# Side-chain swaps in a minibinder against an SRPBCC family protein

The starting design was a 69-residue minibinder that laid its second strand alongside a strand of its target, an SRPBCC family protein from Actinomycetota.

Target sequence: MDIRVDVELPCAIDAVLPLINDLTQYPQWMGLVHAVVPEANNQAWQVELRGKIGPFARSKRLRMMQVETSEPHHVRFERQENDGRSHSVWVLDAQVTEVGSASTLNMTLHYGGRLFSNVVERALHDEIEASKQRLRELVAQ

Starting design: NLTKEEKELQEYLMKYFKENAVQLDEDGDVTTFEFDENMPMTKQQIKDMAQAMAEQIEIDKKYAKEANQ

The two are predicted to dock like this:
């Protein structure tokens, strides 16, 4: 399943890139990404994803690594566990482009299984819209 | 307003998830639950959580069978 995060930001690209290129900055604006802790070698991150349904919150921890990309201002983070087991796919792919005096974020969240449950996936749309608004507010500072 | 049946289901769901706060998902990954007992659920949220419980019961059956092999 793919979730699109497409948002226009009224700022130069330099205001956006620190919030997108560094996974540890995502919890400030993207509610699904609840916490990010870099591993000691800075090659991977321990990521806590959190989905909320009313009074309930469900959390899941993933190990994420950055995958090499060929275009400027393009980052891709993929789940890569180091426990020798097969795991469901999780991908965060983000491209930032500058158009005039504004910037555009185009992000895809891809997962191959079920993130938490069918029920949490419906709630993610509302959370994504809230996340876009928080990002707009951060870059307007 | 919730019906009597919906209120009873809400209480059952809160108890279930409180007692089963650490669960395996369908991929075998550990998940954790937290909840706010003071926040009421909507009718849709009750239905959604009932579906989530039913899905988790099936996952639990899968792993119980594997543990007994």
């Amino acid at each position: 399943m793919d979730i699109r995060v497409d948002v226009e930001l009224p700022c130069a690209i330099d205001a956006v890139l620190p919030l997108i290129n560094d996974l540890t900055q995502y919890p400030q604006w993207m509610g699904l990404v609840h916490a990010v802790v870099p591993e000691a070698n800075n090659q991977a991150w321990q990521v806590e994803l959190r989905g909320k349904i009313g009074p309930f919150a469900r959390s899941k921890r993933l190990r994420m690594m950055q995958v090499e990309t060929s275009e400027p201002h393009h980052v891709r983070f993929e789940r890569q566990e180091n426990d020798g087991r097969s795991h469901s796919v999780w991908v965060l792919d983000a491209q930032v482009t500058e158009v005039g005096s504004a910037s555009t974020l185009n992000m895809t969240l891809h997962y191959g299984g079920r993130l938490f449950s069918n029920v949490v996936e419906r709630a993610l749309h509302d959370e994504i819209e809230a996340s876009k608004q928080r990002l707009r507010e951060l870059v307007a500072q | 307003n919730l019906t009597k049946e919906e209120k009873e289901l809400q209480e059952y769901l809160m108890k279930y998830f409180k007692e089963n706060a650490v669960q395996l998902d369908e991929d075998g990954d550990v998940t954790t639950f937290e909840f706010d007992e003071n926040m009421p659920m909507t009718k849709q949220q009750i239905k959604d959580m009932a579906q989530a419980m039913a899905e988790q019961i099936e996952i639990d059956k899968k792993y119980a069978k594997e543990a007994n092999q």

Binder T32, E34 and D36 formed backbone hydrogen bonds with target S59, A57 and P55. Binder M14, F17, F33, F35, M41 and M49 surrounded target F56, while binder D25 and D29 formed salt bridges with target K60. From the binder's second helix, D48 reached target V119 and R122.

All structures and outcomes were computed, with nothing measured in a laboratory. Each design was made from, and compared with, the best so far, called the incumbent.

## 1. Q45S

The predicted effect of Q45S was stronger binding, and this design became the incumbent. In the second helix, glutamine had grazed target G54 and P55, and serine grazed only G54. Binder F33 gained contact with target I53, but the serine's own contacts offered little explanation.

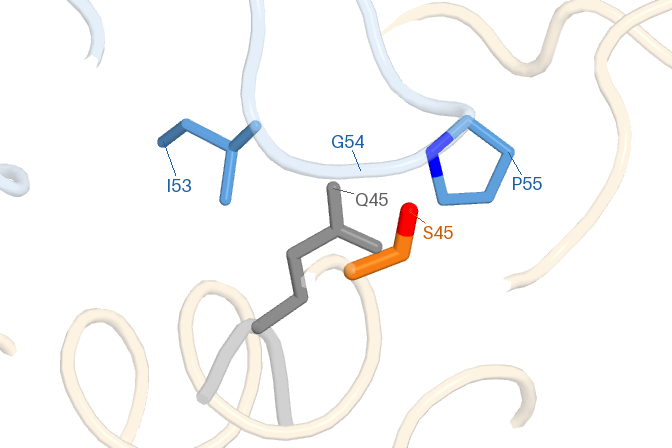
Q45S beside target I53, G54 and P55, with the old side chain gray, the new one orange and target residues blue. Each close-up shows one of several predicted models, with close polar atoms joined by dashes; the description keeps to bonds found in a majority of the models.

## 2. D25Q/E26I/M39Y/S45Y

With D25Q/E26I/M39Y/S45Y, the modelled interaction suffered greatly, and no reliable pose emerged. Binder D25 had paired with target K60, and binder E26 had rested against target F116. Removing acids beside a basic surface may have hurt, as may the added tyrosines.

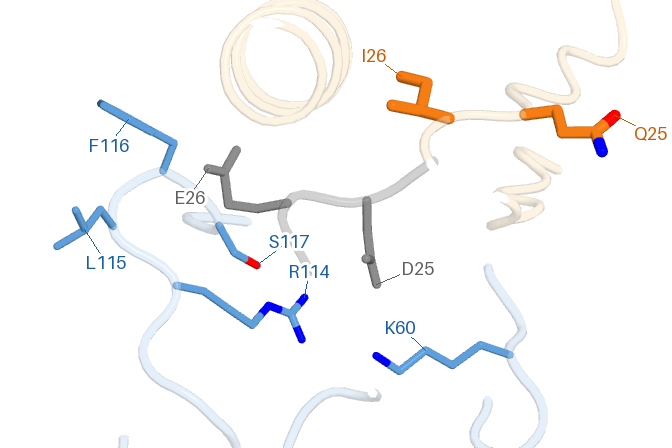
E26I and D25Q, overlaid on the incumbent's pose, near target K60, R114 and F116.

## 3. M14Y

M14Y made essentially no difference to predicted complex formation and was set aside. In the first helix, methionine had touched target P55 and F56, whereas tyrosine found no lasting partner. Binder M41 gained contact with target F56, possibly compensating.

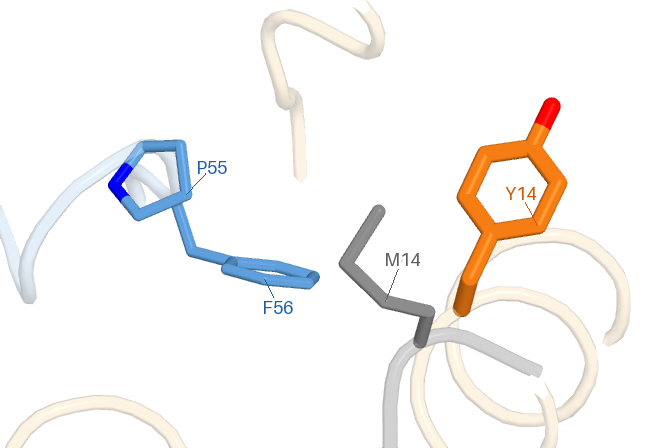
M14Y with target P55 and F56.

## 4. F17S/F35Y/D36P/S45E

The expected effect of F17S/F35Y/D36P/S45E was much weaker binding. Binder Y35 kept the earlier ring's contacts and binder E45 met target G54, but S17 lost target F56. Proline, lacking an amide hydrogen, gave up the backbone bond to target P55. Either loss could have contributed.

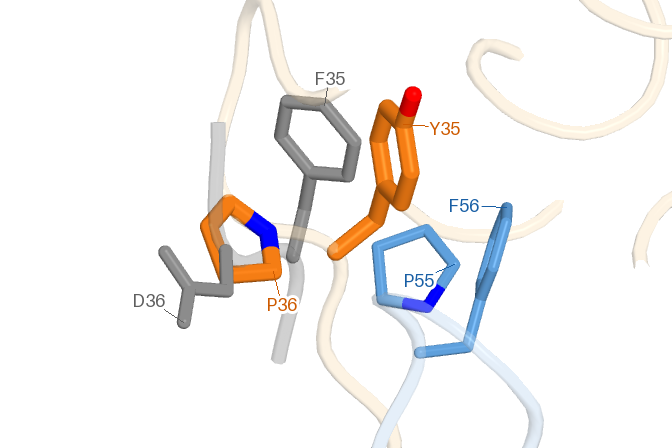
F35Y and D36P with target P55 and F56.

## 5. E26A

The modelled interaction between the target and the E26A variant was essentially unaffected, so the incumbent stayed. Alanine gave up this loop's contact with target F116, while binder D27 gained a hydrogen bond to the backbone of target R114. The glutamate appeared dispensable.

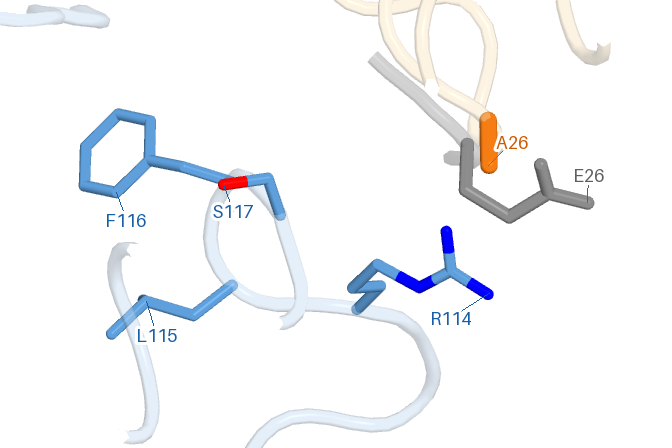
E26A beside the target loop from R114 to S117.

## 6. M14Q/D27E/A52I

M14Q/D27E/A52I left predicted complex formation about the same and was not kept. Binder Q14 lost target P55 and F56. The longer E27 reached target K60 and hydrogen-bonded to S88, while binder position 52 traded target I53 for F56 and V119. Gains and losses may have cancelled.

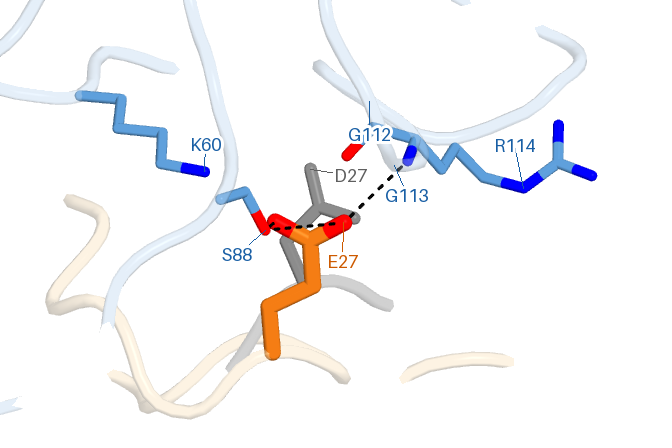
D27E with target K60, S88, G113 and R114.

## 7. D29V/D36G/M41A

D29V/D36G/M41A was predicted to weaken binding sharply, and the binder could not be placed with confidence. Valine removed the charge that had paired with target K60 and R79. Glycine may have loosened the backbone bonded to target P55, and alanine shortened a side chain touching that proline. Their separate costs were unresolved.

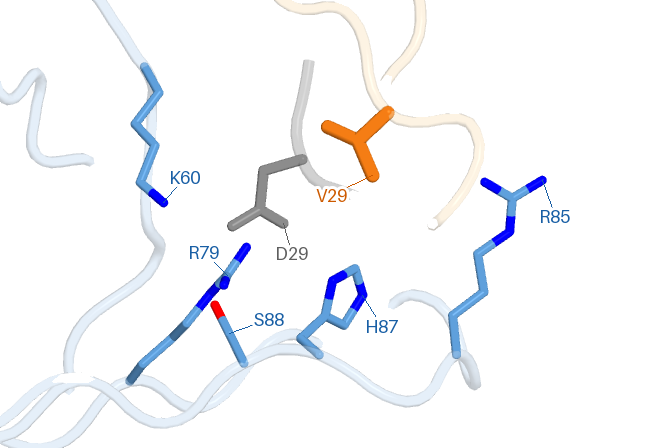
D29V, overlaid on the incumbent's pose, near target K60, R79 and H87.

## 8. M14L/N20L/K47A/D48E

With M14L/N20L/K47A/D48E, the computed interaction suffered. Binder L14 kept target F56 but lost P55, and binder positions 20 and 47 had no steady partner before or after. The new glutamate reached target V119 and the backbone of G54, so the contacts did not clearly explain the decline.

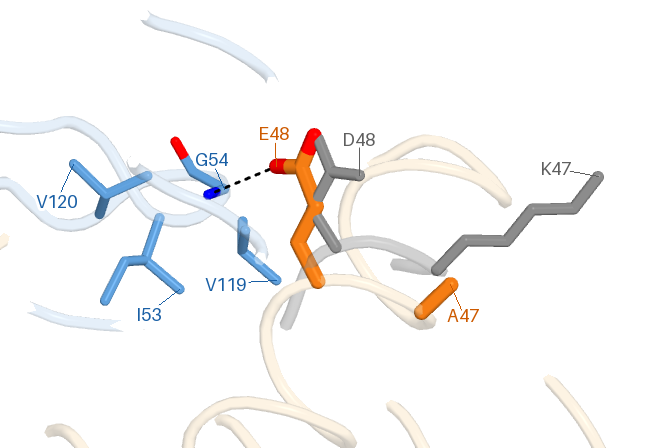
D48E and K47A with target I53, G54 and V119.

## 9. A52W

A52W had no clear consequence for predicted complex formation and was dropped. In the second helix, tryptophan kept target I53 and added R58, but binder F17 lost target F56 and binder F33 lost target I53. The bulk seemed only to redistribute contacts.

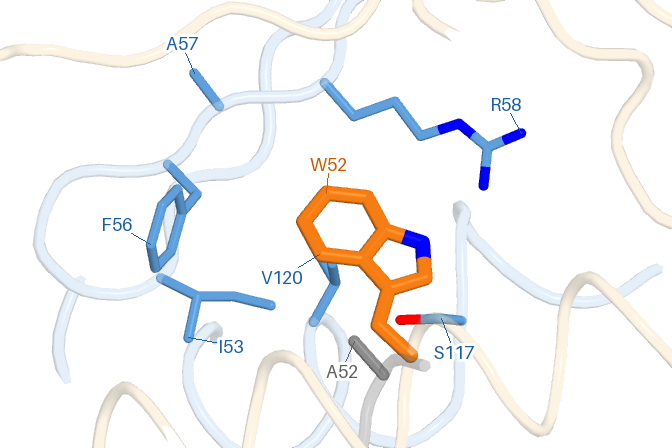
A52W with target I53, F56 and R58.

## 10. D25Y

The expected effect of D25Y was far weaker binding, with no dependable pose. This first-strand aspartate had formed a salt bridge with target K60. As a lone swap, it suggested that the site needed the charge, could not accommodate a large ring, or both.

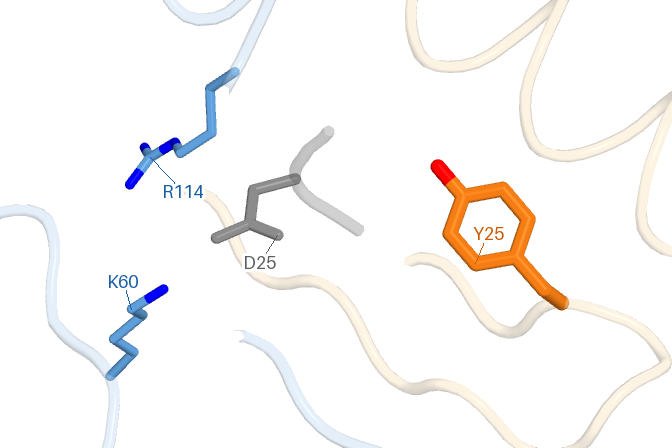
D25Y, overlaid on the incumbent's pose, near target K60 and R114.

## 11. F33E

The modelled interaction with the F33E variant suffered severely, leaving no trustworthy pose. From the pairing strand, phenylalanine had lain against target I53, F56 and R58. A carboxylate was probably costly to bury in this largely nonpolar site, despite the nearby arginine.

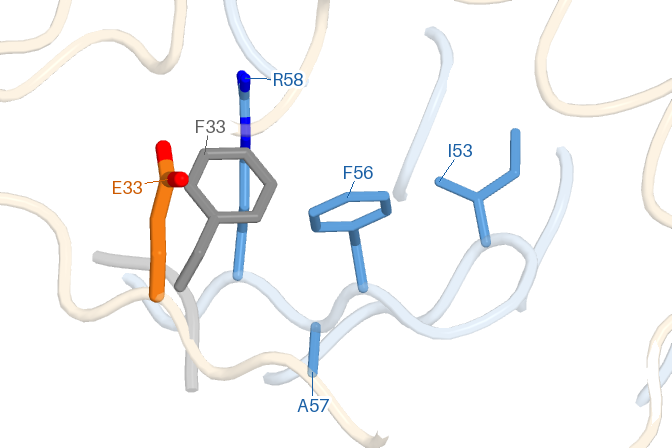
F33E with target I53, F56, A57 and R58.

## 12. D29T

D29T brought a loss in predicted complex formation. Threonine, in the second strand, still touched target K60 and hydrogen-bonded to R79, but the salt bridges to both disappeared and the pose shifted. A neutral hydroxyl apparently could not replace the charge.

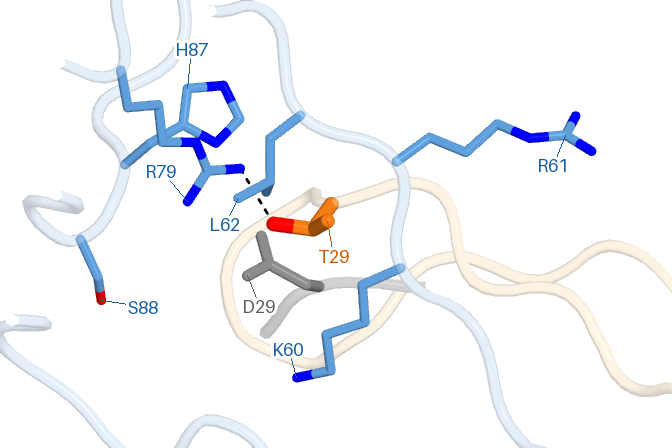
D29T with target K60, R79, H87 and S88.

## 13. F33W

The predicted effect of F33W was stronger binding, making this design the incumbent. Tryptophan retained target F56 and R58 and exchanged I53 for A57, while binder Q23 and T31 gained hydrogen bonds to target R58. The broader ring plausibly covered the target strand better.

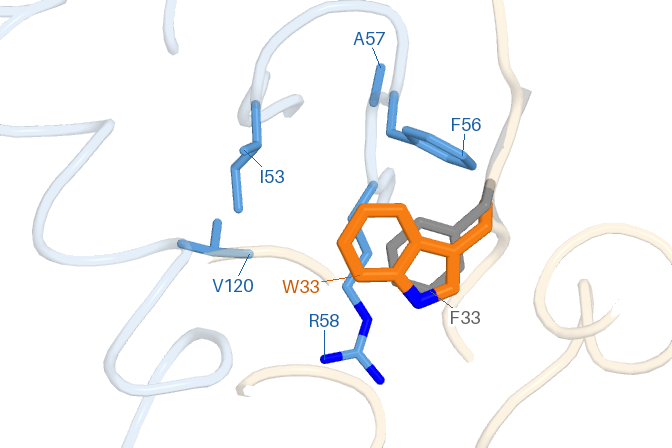
F33W with target I53, F56, A57 and R58.

## 14. M14L/W33F/M39K

With M14L/W33F/M39K, the computed interaction suffered greatly. The restored phenylalanine held only target F56, binder K39 lost target G54, and binder L14 made no stable contact. Undoing the tryptophan probably contributed, although the other swaps could have shared the cost.

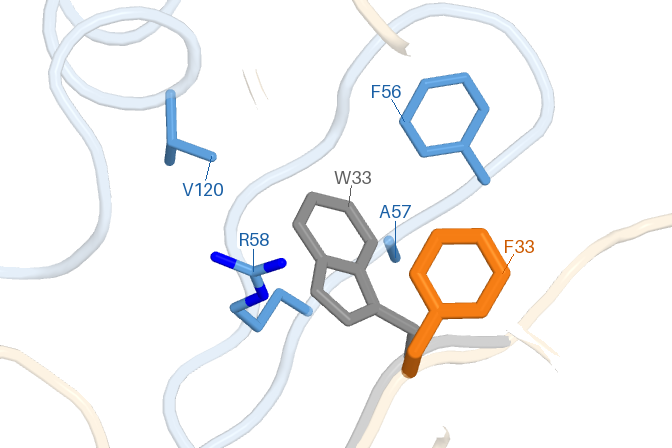
W33F with target F56, A57 and R58.

## 15. P40V/D48M/E55Q

The consequence of P40V/D48M/E55Q for predicted complex formation was a loss. Binder M48 stayed against target I53 and V119 but forfeited the salt bridge to R122. Binder Q55 lost a hydrogen bond to the backbone of target N118, while binder position 40 remained without a partner. The lost polar links were a plausible cause.

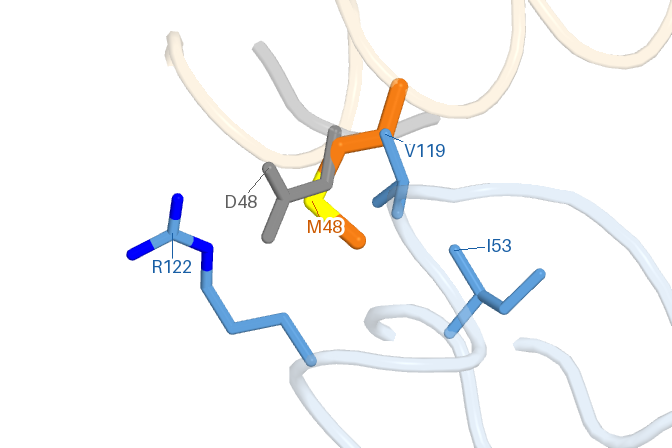
D48M with target I53, V119 and R122.

## 16. T31V/A52I/I59V

T31V/A52I/I59V was predicted to strengthen binding and became the incumbent. Binder V31 lay against target R58 without threonine's hydrogen bond, I52 pressed on target V119 where alanine had only brushed it, and binder V59 had no steady partner. Valine's preference for strands or the fuller nonpolar contact may have helped, but no swap was isolated.

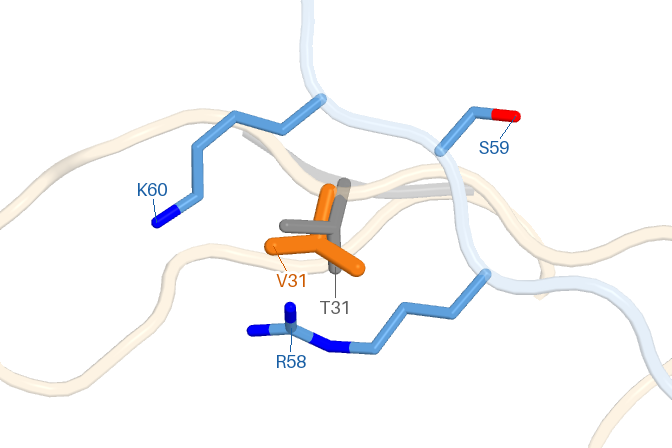
T31V with target R58, S59 and K60.

## 17. F17L

The modelled interaction between the target and the F17L variant suffered. Leucine, in the first helix, still met target F56, although binder D27 lost contact with target R114 and binder Q51 with target V119. An aromatic ring may have suited the target's phenylalanine better.

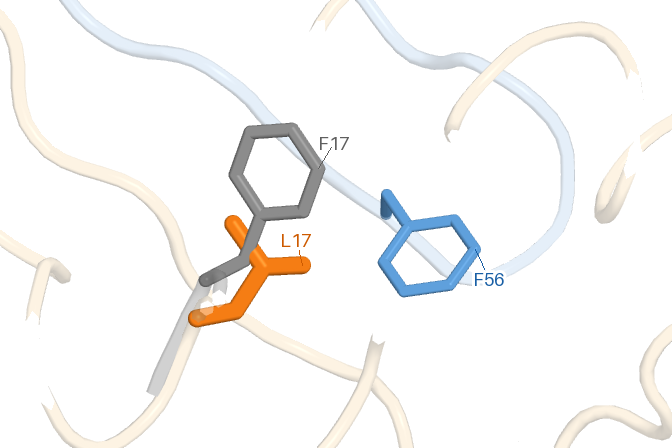
F17L with target F56.

## 18. M14Y/F35V/S45Q/I52V

M14Y/F35V/S45Q/I52V brought a gain in predicted complex formation and replaced the incumbent. Binder Y14 settled against target P55 and F56, where methionine had only skimmed F56. The smaller V35 and V52 kept target F56 and V119 respectively, and binder Q45 remained peripheral. Since M14Y alone had been neutral in design 3, any benefit from tyrosine probably depended on its new surroundings.

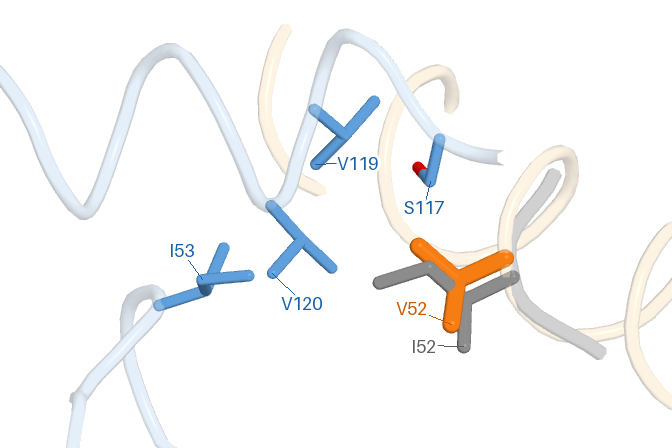
I52V with target I53, S117, V119 and V120.

## What the target asks of a binder

Design 18 was the best overall, with a confidently predicted interface that ranked far above the start. Its net swaps were M14Y/T31V/F33W/F35V/A52V/I59V, position 45 having returned to glutamine.

Final design: NLTKEEKELQEYLYKYFKENAVQLDEDGDVVTWEVDENMPMTKQQIKDMAQVMAEQIEVDKKYAKEANQ

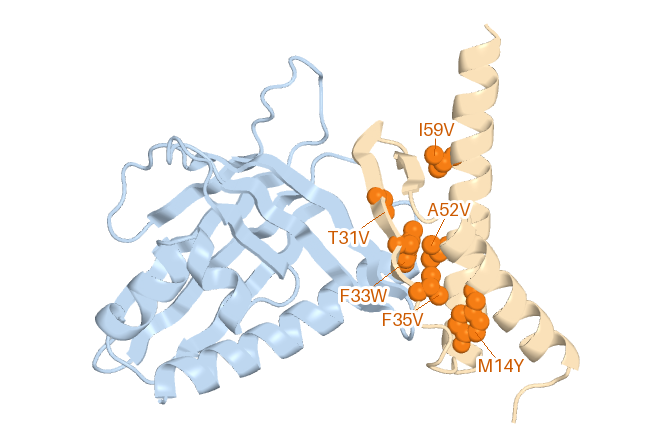
The final complex, with the target pale blue, the binder pale orange and side chains that differ from the start as orange spheres.

The predictions favored backbone pairing of binder positions 32, 34 and 36 with target S59, A57 and P55, beside a nonpolar cluster around target F56. Within that cluster, the binder did best with tryptophan at 33 and phenylalanine at 17, accompanied by Y14, V35, M41 and M49. They also favored binder aspartates at 25 and 29 facing target K60, with the latter also reaching R79. Less certainly, since the evidence came from combined swaps, they favored acids at binder 48 and 55, near target R122 and S117, and branched nonpolar residues at binder 31 and 52, against target R58 and V119.

The binder swaps to avoid, by these predictions, were an acid at 33, leucine at 17 and neutral replacements at 25 or 29. Proline and glycine at 36 were also suspect, though each was tried only alongside other swaps.